# Mutating a nanobody against bacterial thioredoxin

The target is bacterial thioredoxin: MGNENSKTTQLSEANFREEVLQNPMPTLVEIGAEWCGGCEIMAPVLERLAVLFTDRVTFRKLDIDANEALAREYGVSELPFLLLFKNGRLVDHVVGVIPANELENRLKKMLEKPEFG

The starting nanobody, numbered sequentially rather than by an antibody scheme, is: QVQLVESGGGLVQAGGSLRLSCAASGYTSSISRMGWFRQAPGKEREGVAAMYINLGITLYADSVKGRFTISRDKGKNTVYLQMDSLKPEDTATYYCAALVPTRSAPYEYHWGQGTQVTVSS

Predicted structure:
């Protein structure tokens, strides 16, 4: 897509393990597609949150059209689909478009330490 | 190769309905997504509706949500676009498209010939 202004690294089956599963940083993965209207809505939200959570959350993108097997593995049911990983483990997901403040709250919750270990 | 054969276009009054069909043949097992794009004179081709064949995910342009429904005939690799409550602004050439992953690029589009839909007021 020629006008995409994302600073998010593109994921594939080739780099997913290294970039996500072996990444100690909390990671948000957006699964999307070309001409996906909801993905266009979320793009500025994710770009802003990537700045706000610099050095706290890594933001990555996965194109479903090139990575159908990964999308199936994670049960993608609608686009966009967001996966939230902590220490390489899936801890939350979002189906479809979500308001920016609600996504911010989910990211903050993901970063919270457990009160009791 | 994948071949796409479209049918169902025509002239219809505003508020009416049409059903488009697209039958895929050839190496169809590699198709990941099928759907419909449209192009009105003086405008860029835009996505209308799509279905991910193996995942069951559907996508719709906002302008057609609630009015258009994409569906599939599992046994024939045929997708359909049911277009209800048609408006003059739906007038366009409608193209069936199939998305196929490739070795040299992430994927490539295969296109039908296009079928004209004209909605008169």
């Amino acid at each position: 897509m020629g006008n995409e202004n994302s600073k998010t690294t593109q994921l594939s089956e080739a780099n997913f393990r290294e970039e996500v599963l072996q990444n100690p940083m909390p990671t948000l993965v957006e699964i999307g597609a070309e001409w996906c209207g909801g993905c266009e809505i979320m793009a500025p939200v994710l770009e802003r949150l990537a700045v706000l959570f610099t050095d706290r959350v890594t933001f990555r993108k996965l194109d479903i059209d090139a990575n159908e097997a990964l999308a199936r593995e994670y049960g993608v049911s609608e686009l966009p689909f967001l996966l939230l990983f902590k220490n390489g483990r899936l801890v939350d997901h979002v189906v479809g478009v979500i308001p920016a403040n609600e996504l911010e709250n989910r990211l903050k919750k993901m970063l919270e330490k457990p009160e009791f270990g | 190769q994948v071949q796409l054969v479209e049918s169902g276009g025509g002239l219809v009054q505003a508020g009416g309905s049409l059903r488009l069909s697209c039958a895929a043949s050839g190496y169809t097992s590699s198709i990941s997504r099928m759907g419909w794009f449209r192009q009105a004179p003086g405008k860029e081709r835009e996505g209308v509706a799509a279905m991910y064949i193996n995942l069951g995910i559907t996508l719709y342009a906002d302008s057609v949500k609630g009015r258009f429904t994409i569906s599939r005939d599992k046994g024939k690799n045929t997708v359909y676009l049911q277009m209800d409550s048609l408006k003059p602004e739906d007038t366009a050439t409608y193209y069936c498209a199939a998305l196929v992953p490739t070795r040299s690029a992430p994927y490539e589009y295969h296109w039908g010939q296009g079928t004209q839909v004209t909605v008169s007021s």

All structures and outcomes here are computed rather than measured, so read every effect on binding as a prediction.

Round 1. The starting design serves as the current lead. Its CDR2 residue L55 rests against the target's I64, E68 and R72. Is L55K a predicted improvement or a regression in binding? Result: A large regression. The variant has no reliable modelled placement on the target. Lysine could in principle pair with E68, but it probably loses leucine's nonpolar fit while bringing a positive charge near R72.

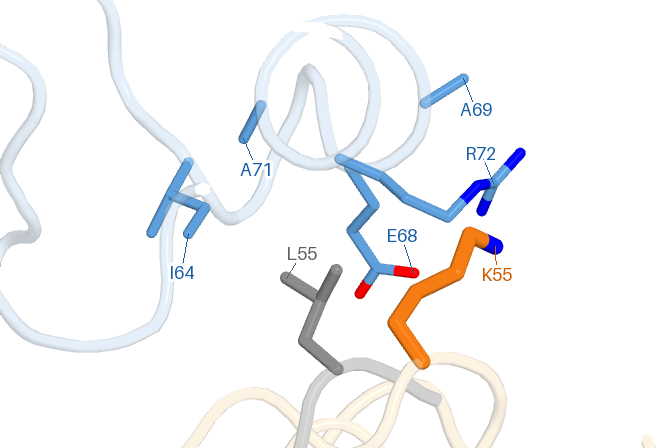
L55K beside target residues I64, E68, A69, A71 and R72, with the old side chain in gray, the new one in orange and the target's residues in blue. In every panel, a dashed line is a polar contact in that particular model; the text follows the consensus of the predictions, so the two can differ.

Round 2. L55G removes the side chain that meets the target's I64, E68 and R72. Would you expect it to push affinity up or down? Result: Down, in the prediction. Where the nanobody sits becomes uncertain. Glycine has nothing with which to cover I64 or the carbon stems of the two charged residues, which may account for the loss.

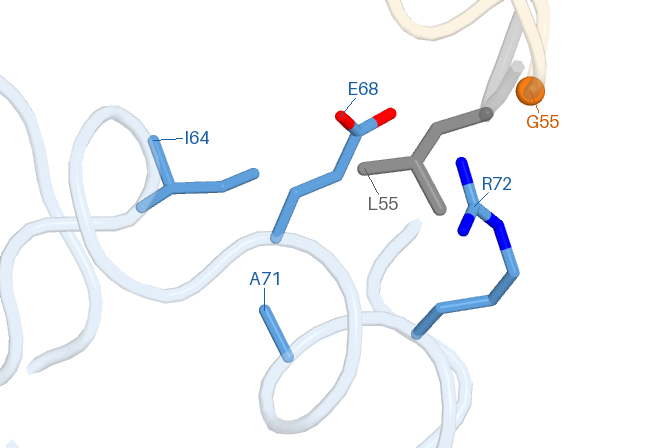
L55G with target residues I64, E68, A71 and R72.

Round 3. Also in CDR2, I57 lies against the target's loop residues V76 and S77. Is the I57R variant predicted to be the better binder? Result: No, predicted far worse. No dependable arrangement of the complex emerges. A long, charged arginine is probably a poor substitute for a compact hydrophobic group next to V76.

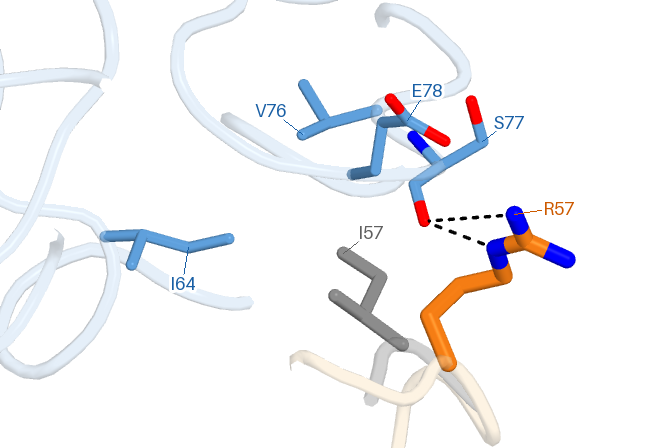
I57R with target residues I64, V76, S77 and E78.

Round 4. I57H offers the target's V76 and S77 a ring in place of isoleucine. Is this an improvement or a regression in modelled binding? Result: A large regression. The binding geometry is too uncertain to assign new contacts. Histidine is flat and fairly polar, and it likely cannot reproduce the fit of a branched hydrocarbon.

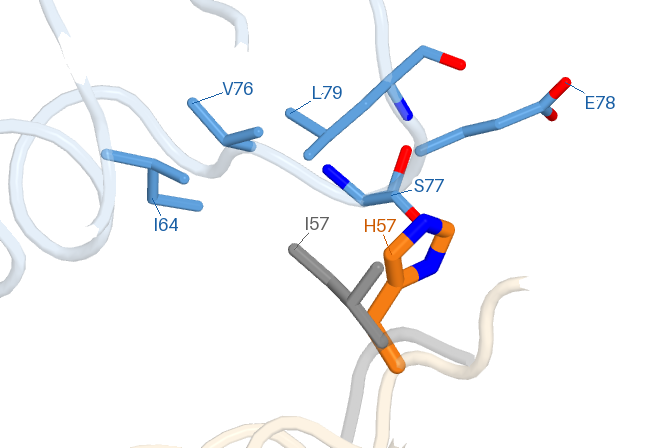
I57H, laid onto the earlier design's pose, with target residues I64, V76, S77, E78 and L79.

Round 5. L55A leaves a methyl group where the nanobody's leucine touches the target's I64, E68 and R72. Does predicted affinity go up or down? Result: Sharply down. The variant finds no convincing position on the target. Alanine is probably too short to cover this patch, although size alone cannot explain why it fares worse than glycine.

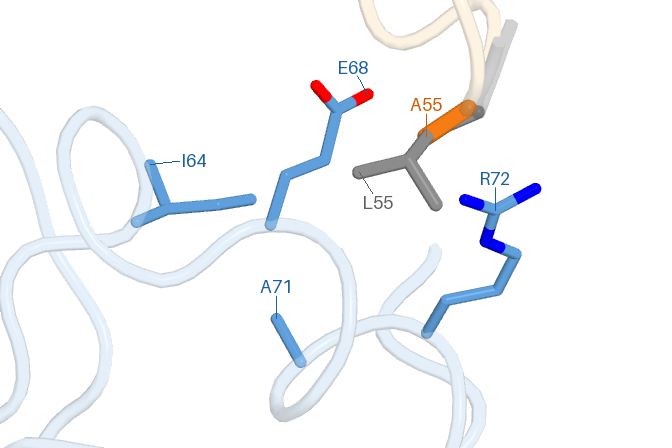
L55A with target residues I64, E68, A71 and R72.

Round 6. I57V keeps a branched hydrophobic residue at the CDR2 position facing the target's V76 and S77, but trims one carbon. Is it predicted to bind better than the current lead? Result: No, much worse. Even this small mutation leaves the docking in doubt, suggesting that isoleucine's full reach matters along with its nonpolar character.

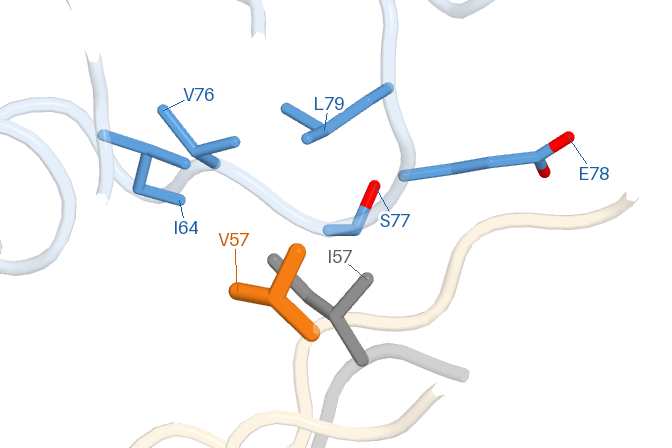
I57V with target residues I64, V76, S77, E78 and L79.

Round 7. Y52 in CDR2 presses against the target's I64, D65 and L79 and forms a hydrogen bond with D65. For computed binding, is Y52R an improvement or a regression? Result: A severe regression. The complex cannot be modelled with confidence. Arginine might complement the charge of D65, but it presumably cannot replace an aromatic ring against I64 and L79.

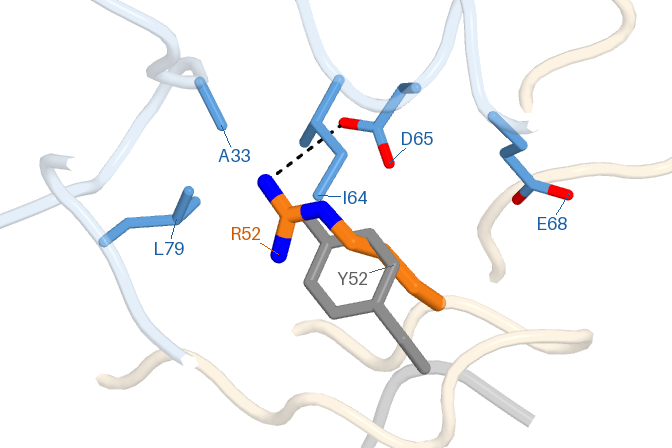
Y52R with target residues A33, I64, D65, E68 and L79.

Round 8. L55N swaps the leucine that contacts the target's I64, E68 and R72 for an amide of similar shape. Which way would you expect affinity to move? Result: Far down, as modelled. No trustworthy binding mode appears. Similar shape seems insufficient, perhaps because an amide gives up favorable contact with water when it sits against I64.

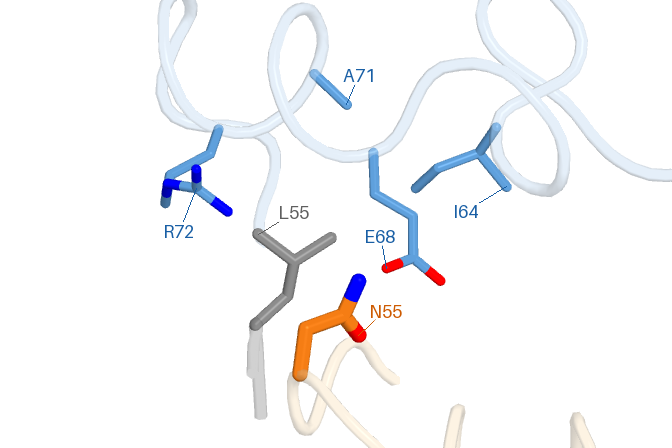
L55N with target residues I64, E68, A71 and R72.

Round 9. L55Q puts a longer amide in place of the same leucine, beside the target's I64, E68 and R72. Is this variant predicted to be the better binder? Result: No, predicted worse. Q55 still leans on E68 but loses I64 and R72. Glutamine's length may let it do part of leucine's job, yet the starting design remains the current lead.

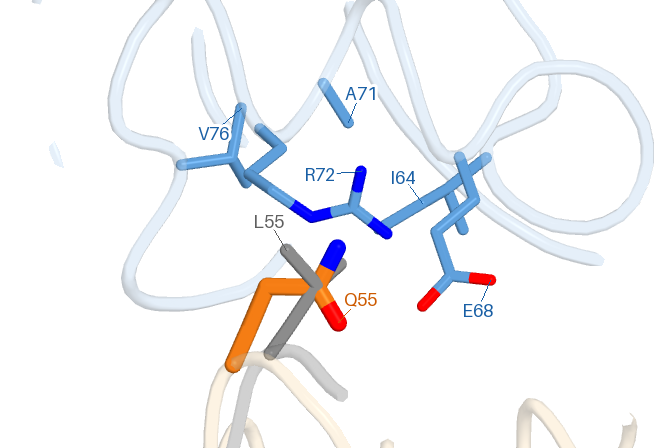
L55Q with target residues I64, E68, A71, R72 and V76.

Round 10. A105 in CDR3 makes no consistent contact with the target. Is A105P an improvement or a regression in predicted binding? Result: An improvement, and it is carried forward in the current lead. P105 has no lasting contact either. Elsewhere, the nanobody's Y107 gains packing against the target's A66, while its R33 loses packing against the target's W35. Proline restricts the backbone and may hold CDR3 in a useful shape, though direct contacts do not explain the gain.

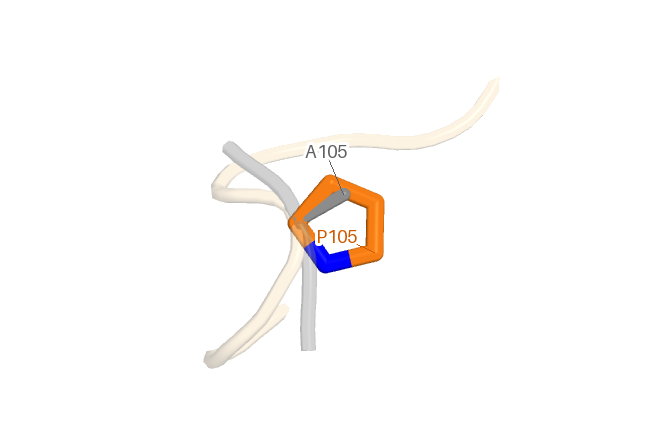
A105P, with no target residue close enough to be drawn.

Round 11. In the current lead, CDR2 residue L59 touches the target's W35, C36 and L79. Does L59I push the expected affinity up or down? Result: Up, so L59I joins A105P in the current lead. I59 keeps the same partners, and the neighboring framework residue Y60 gains a hydrogen bond between its backbone and that of the target's G37. Moving the side chain's branch closer to the backbone may settle this stretch into a position that allows the bond.

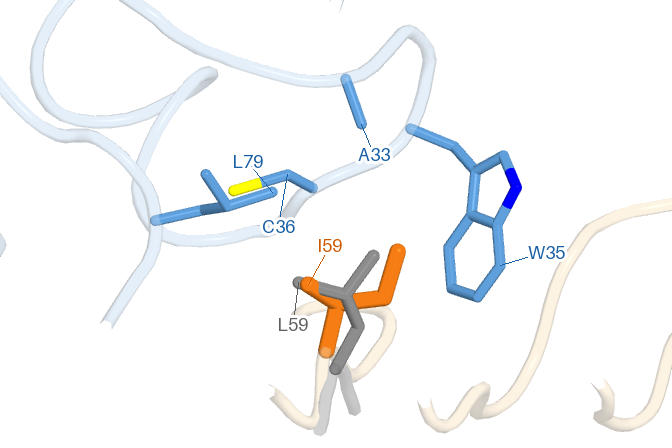
L59I with target residues A33, W35, C36 and L79.

Round 12. S32 in CDR1 only grazes the target's E68. Is the S32P variant predicted to bind better? Result: No, far worse. P32 remains at the fringe of E68. The nanobody's R33 gains packing with the target's D65, and its N54 gains a backbone hydrogen bond to the target's R72, while its P106 loses contact with the target's A66. These shifts do not explain so large a drop. Proline may impose a backbone shape that suits CDR1 poorly.

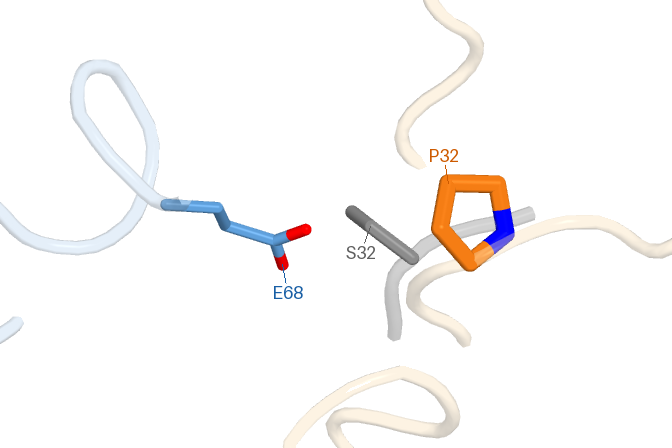
S32P with target residue E68.

Round 13. I59F places an aromatic ring where the nanobody's isoleucine meets the target's W35, C36 and L79. Does modelled binding improve or regress? Result: It regresses a great deal. F59 reaches the same residues, and the nanobody's R33 regains W35, but its Y52 loses L79. The bulkier ring may disturb the neighboring packing, so an unchanged set of partners need not mean an equally good fit.

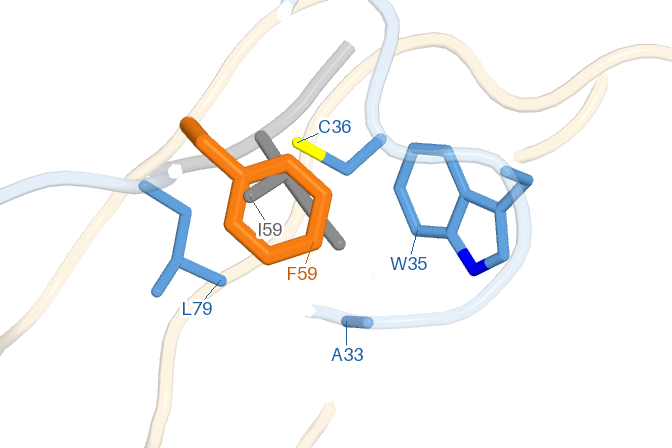
I59F with target residues A33, W35, C36 and L79.

Round 14. The small CDR2 residue A50 sits against the target's W35. Would you expect A50I to raise or lower affinity? Result: It lowers predicted affinity steeply. The nanobody no longer has a well-defined place on the target. Alanine probably leaves room for the large tryptophan ring, and isoleucine may intrude on that space.

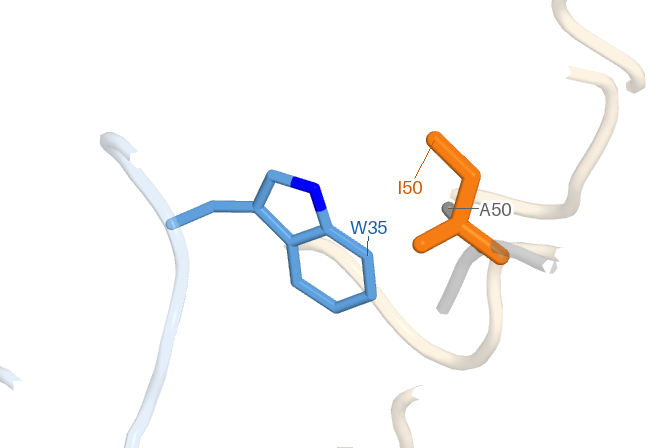
A50I with target residue W35.

Round 15. I59V shortens the CDR2 side chain that contacts the target's W35, C36 and L79. Is this variant predicted to outdo the current lead? Result: No, predicted worse. V59 retains only L79, and the backbone bond from the nanobody's Y60 to the target's G37 disappears. The nanobody's R33 picks up W35, and its Y107 forms a hydrogen bond with the target's D63, but these gains apparently do not compensate. Valine branches as isoleucine does, yet seems too short to span the site.

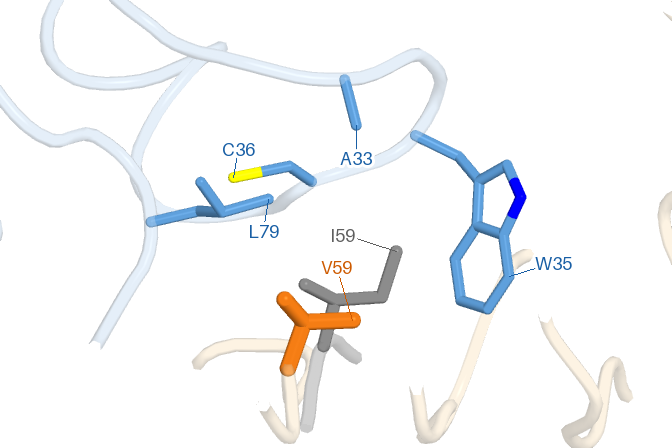
I59V with target residues A33, W35, C36 and L79.

Round 16. I57Y brings a large aromatic side chain to the spot where isoleucine touches the target's V76 and S77. Is it a computed improvement or a regression in binding? Result: A large regression. The variant's orientation on the target is unresolved. Together with the arginine, histidine and valine results, this suggests a site that is selective for both size and shape.

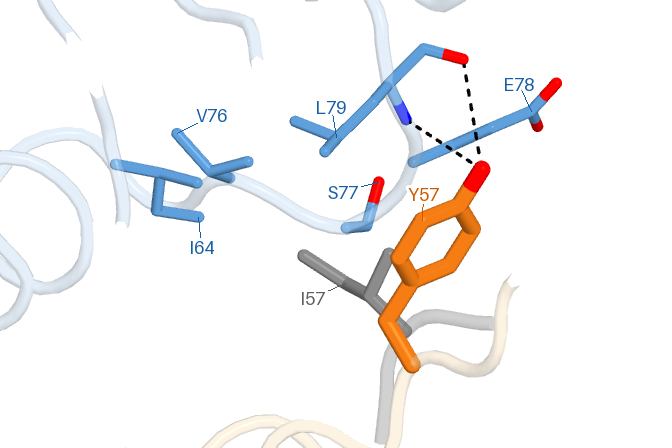
I57Y with target residues I64, V76, S77, E78 and L79.

Round 17. S32Q lengthens the CDR1 residue that only brushes the target's E68. Does it move predicted affinity up or down? Result: Up, and the current lead now carries S32Q along with L59I and A105P. Q32 lies against E68 and forms a hydrogen bond with the backbone of the target's D65. Glutamine seems to bridge a gap that serine cannot, without constraining the loop as proline would.

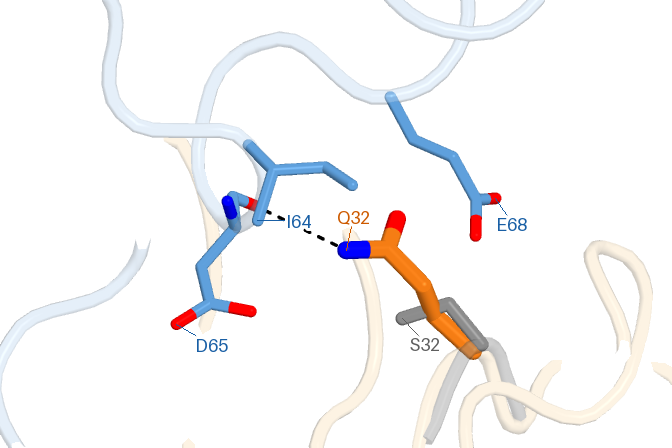
S32Q with target residues I64, D65 and E68.

Round 18. Y52I replaces the CDR2 tyrosine that contacts the target's I64, D65 and L79 and hydrogen-bonds to D65. Is the variant predicted to be the better binder? Result: No, far worse. I52 touches only I64. The nanobody's Q32 also loses its hold on the target's D65 and E68, and its P106 parts from the target's A66. As with arginine, the likely problem is the loss of tyrosine's combined ring and hydroxyl, which may also support the surrounding contacts.

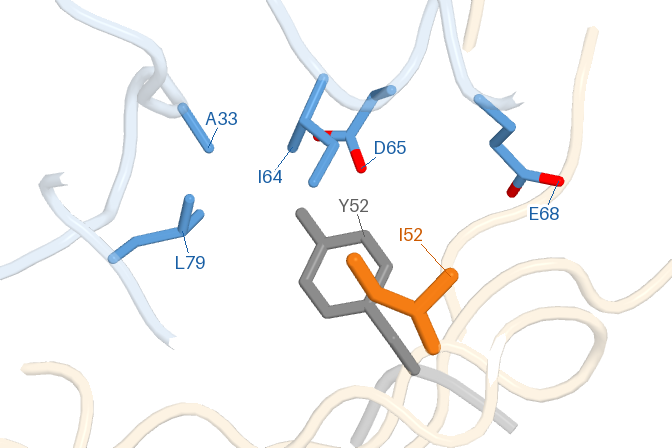
Y52I with target residues A33, I64, D65, E68 and L79.

Round 19. L55A is now made in the current lead, where the leucine still rests on the target's I64, E68 and R72. In this setting, is it a predicted improvement or a regression? Result: A large regression, as in round 5, so leucine stays. Again the variant cannot be placed reliably. The gains made elsewhere do not appear to make this hydrophobic contact dispensable.

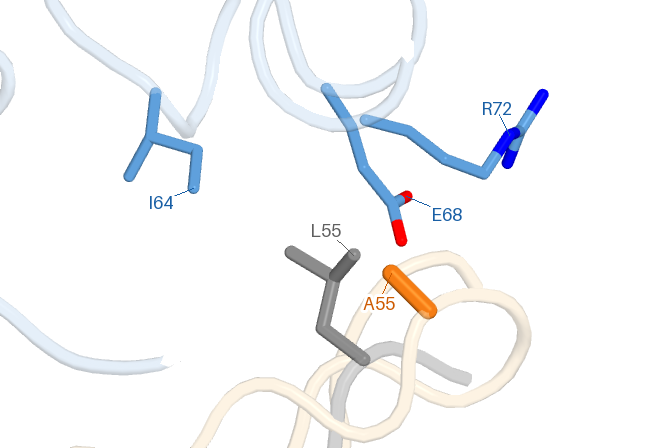
L55A with target residues I64, E68 and R72.

The best design overall carries S32Q, L59I and A105P. It is predicted to bind far better than the starting nanobody, and its interface is modelled with confidence.

Its sequence is: QVQLVESGGGLVQAGGSLRLSCAASGYTSSIQRMGWFRQAPGKEREGVAAMYINLGITIYADSVKGRFTISRDKGKNTVYLQMDSLKPEDTATYYCAALVPTRSPPYEYHWGQGTQVTVSS

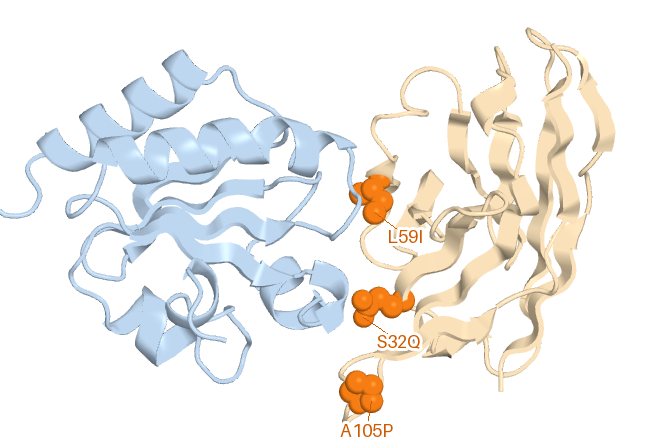
The whole final complex, with the target in pale blue, the nanobody in pale orange and the side chains changed by S32Q, L59I and A105P as orange spheres.

For this thioredoxin, the predictions favor an interface carried by closely fitted CDR2 side chains. They prefer tyrosine at position 52, to cover the target's I64 and L79 while bonding to D65. They favor leucine at 55, against the target's I64, E68 and R72, and isoleucine at 57, along the target's V76, S77 and E78. Around the target's W35, which the framework residue F37 also touches, they favor a small alanine at 50 and isoleucine at 59, the latter accompanied by a backbone bond from the nanobody's Y60 to the target's G37.

Beyond CDR2, the predictions favor glutamine at 32, long enough to reach the backbone of the target's D65, and proline at 105, which may shape CDR3. The nanobody's R33 forms a salt bridge with D65, and its L99, P106 and Y107 together cover the target's D65 and A66, although no mutation tests these positions.

The predictions argue against charged, polar or shortened replacements at 55 and 57, arginine or isoleucine in place of the ring at 52, added bulk at 50 or 59, a shorter residue at 59, and proline at 32. Nearby acidic residues on the target are not reason enough to trade a well-fitted nonpolar contact for a positive charge.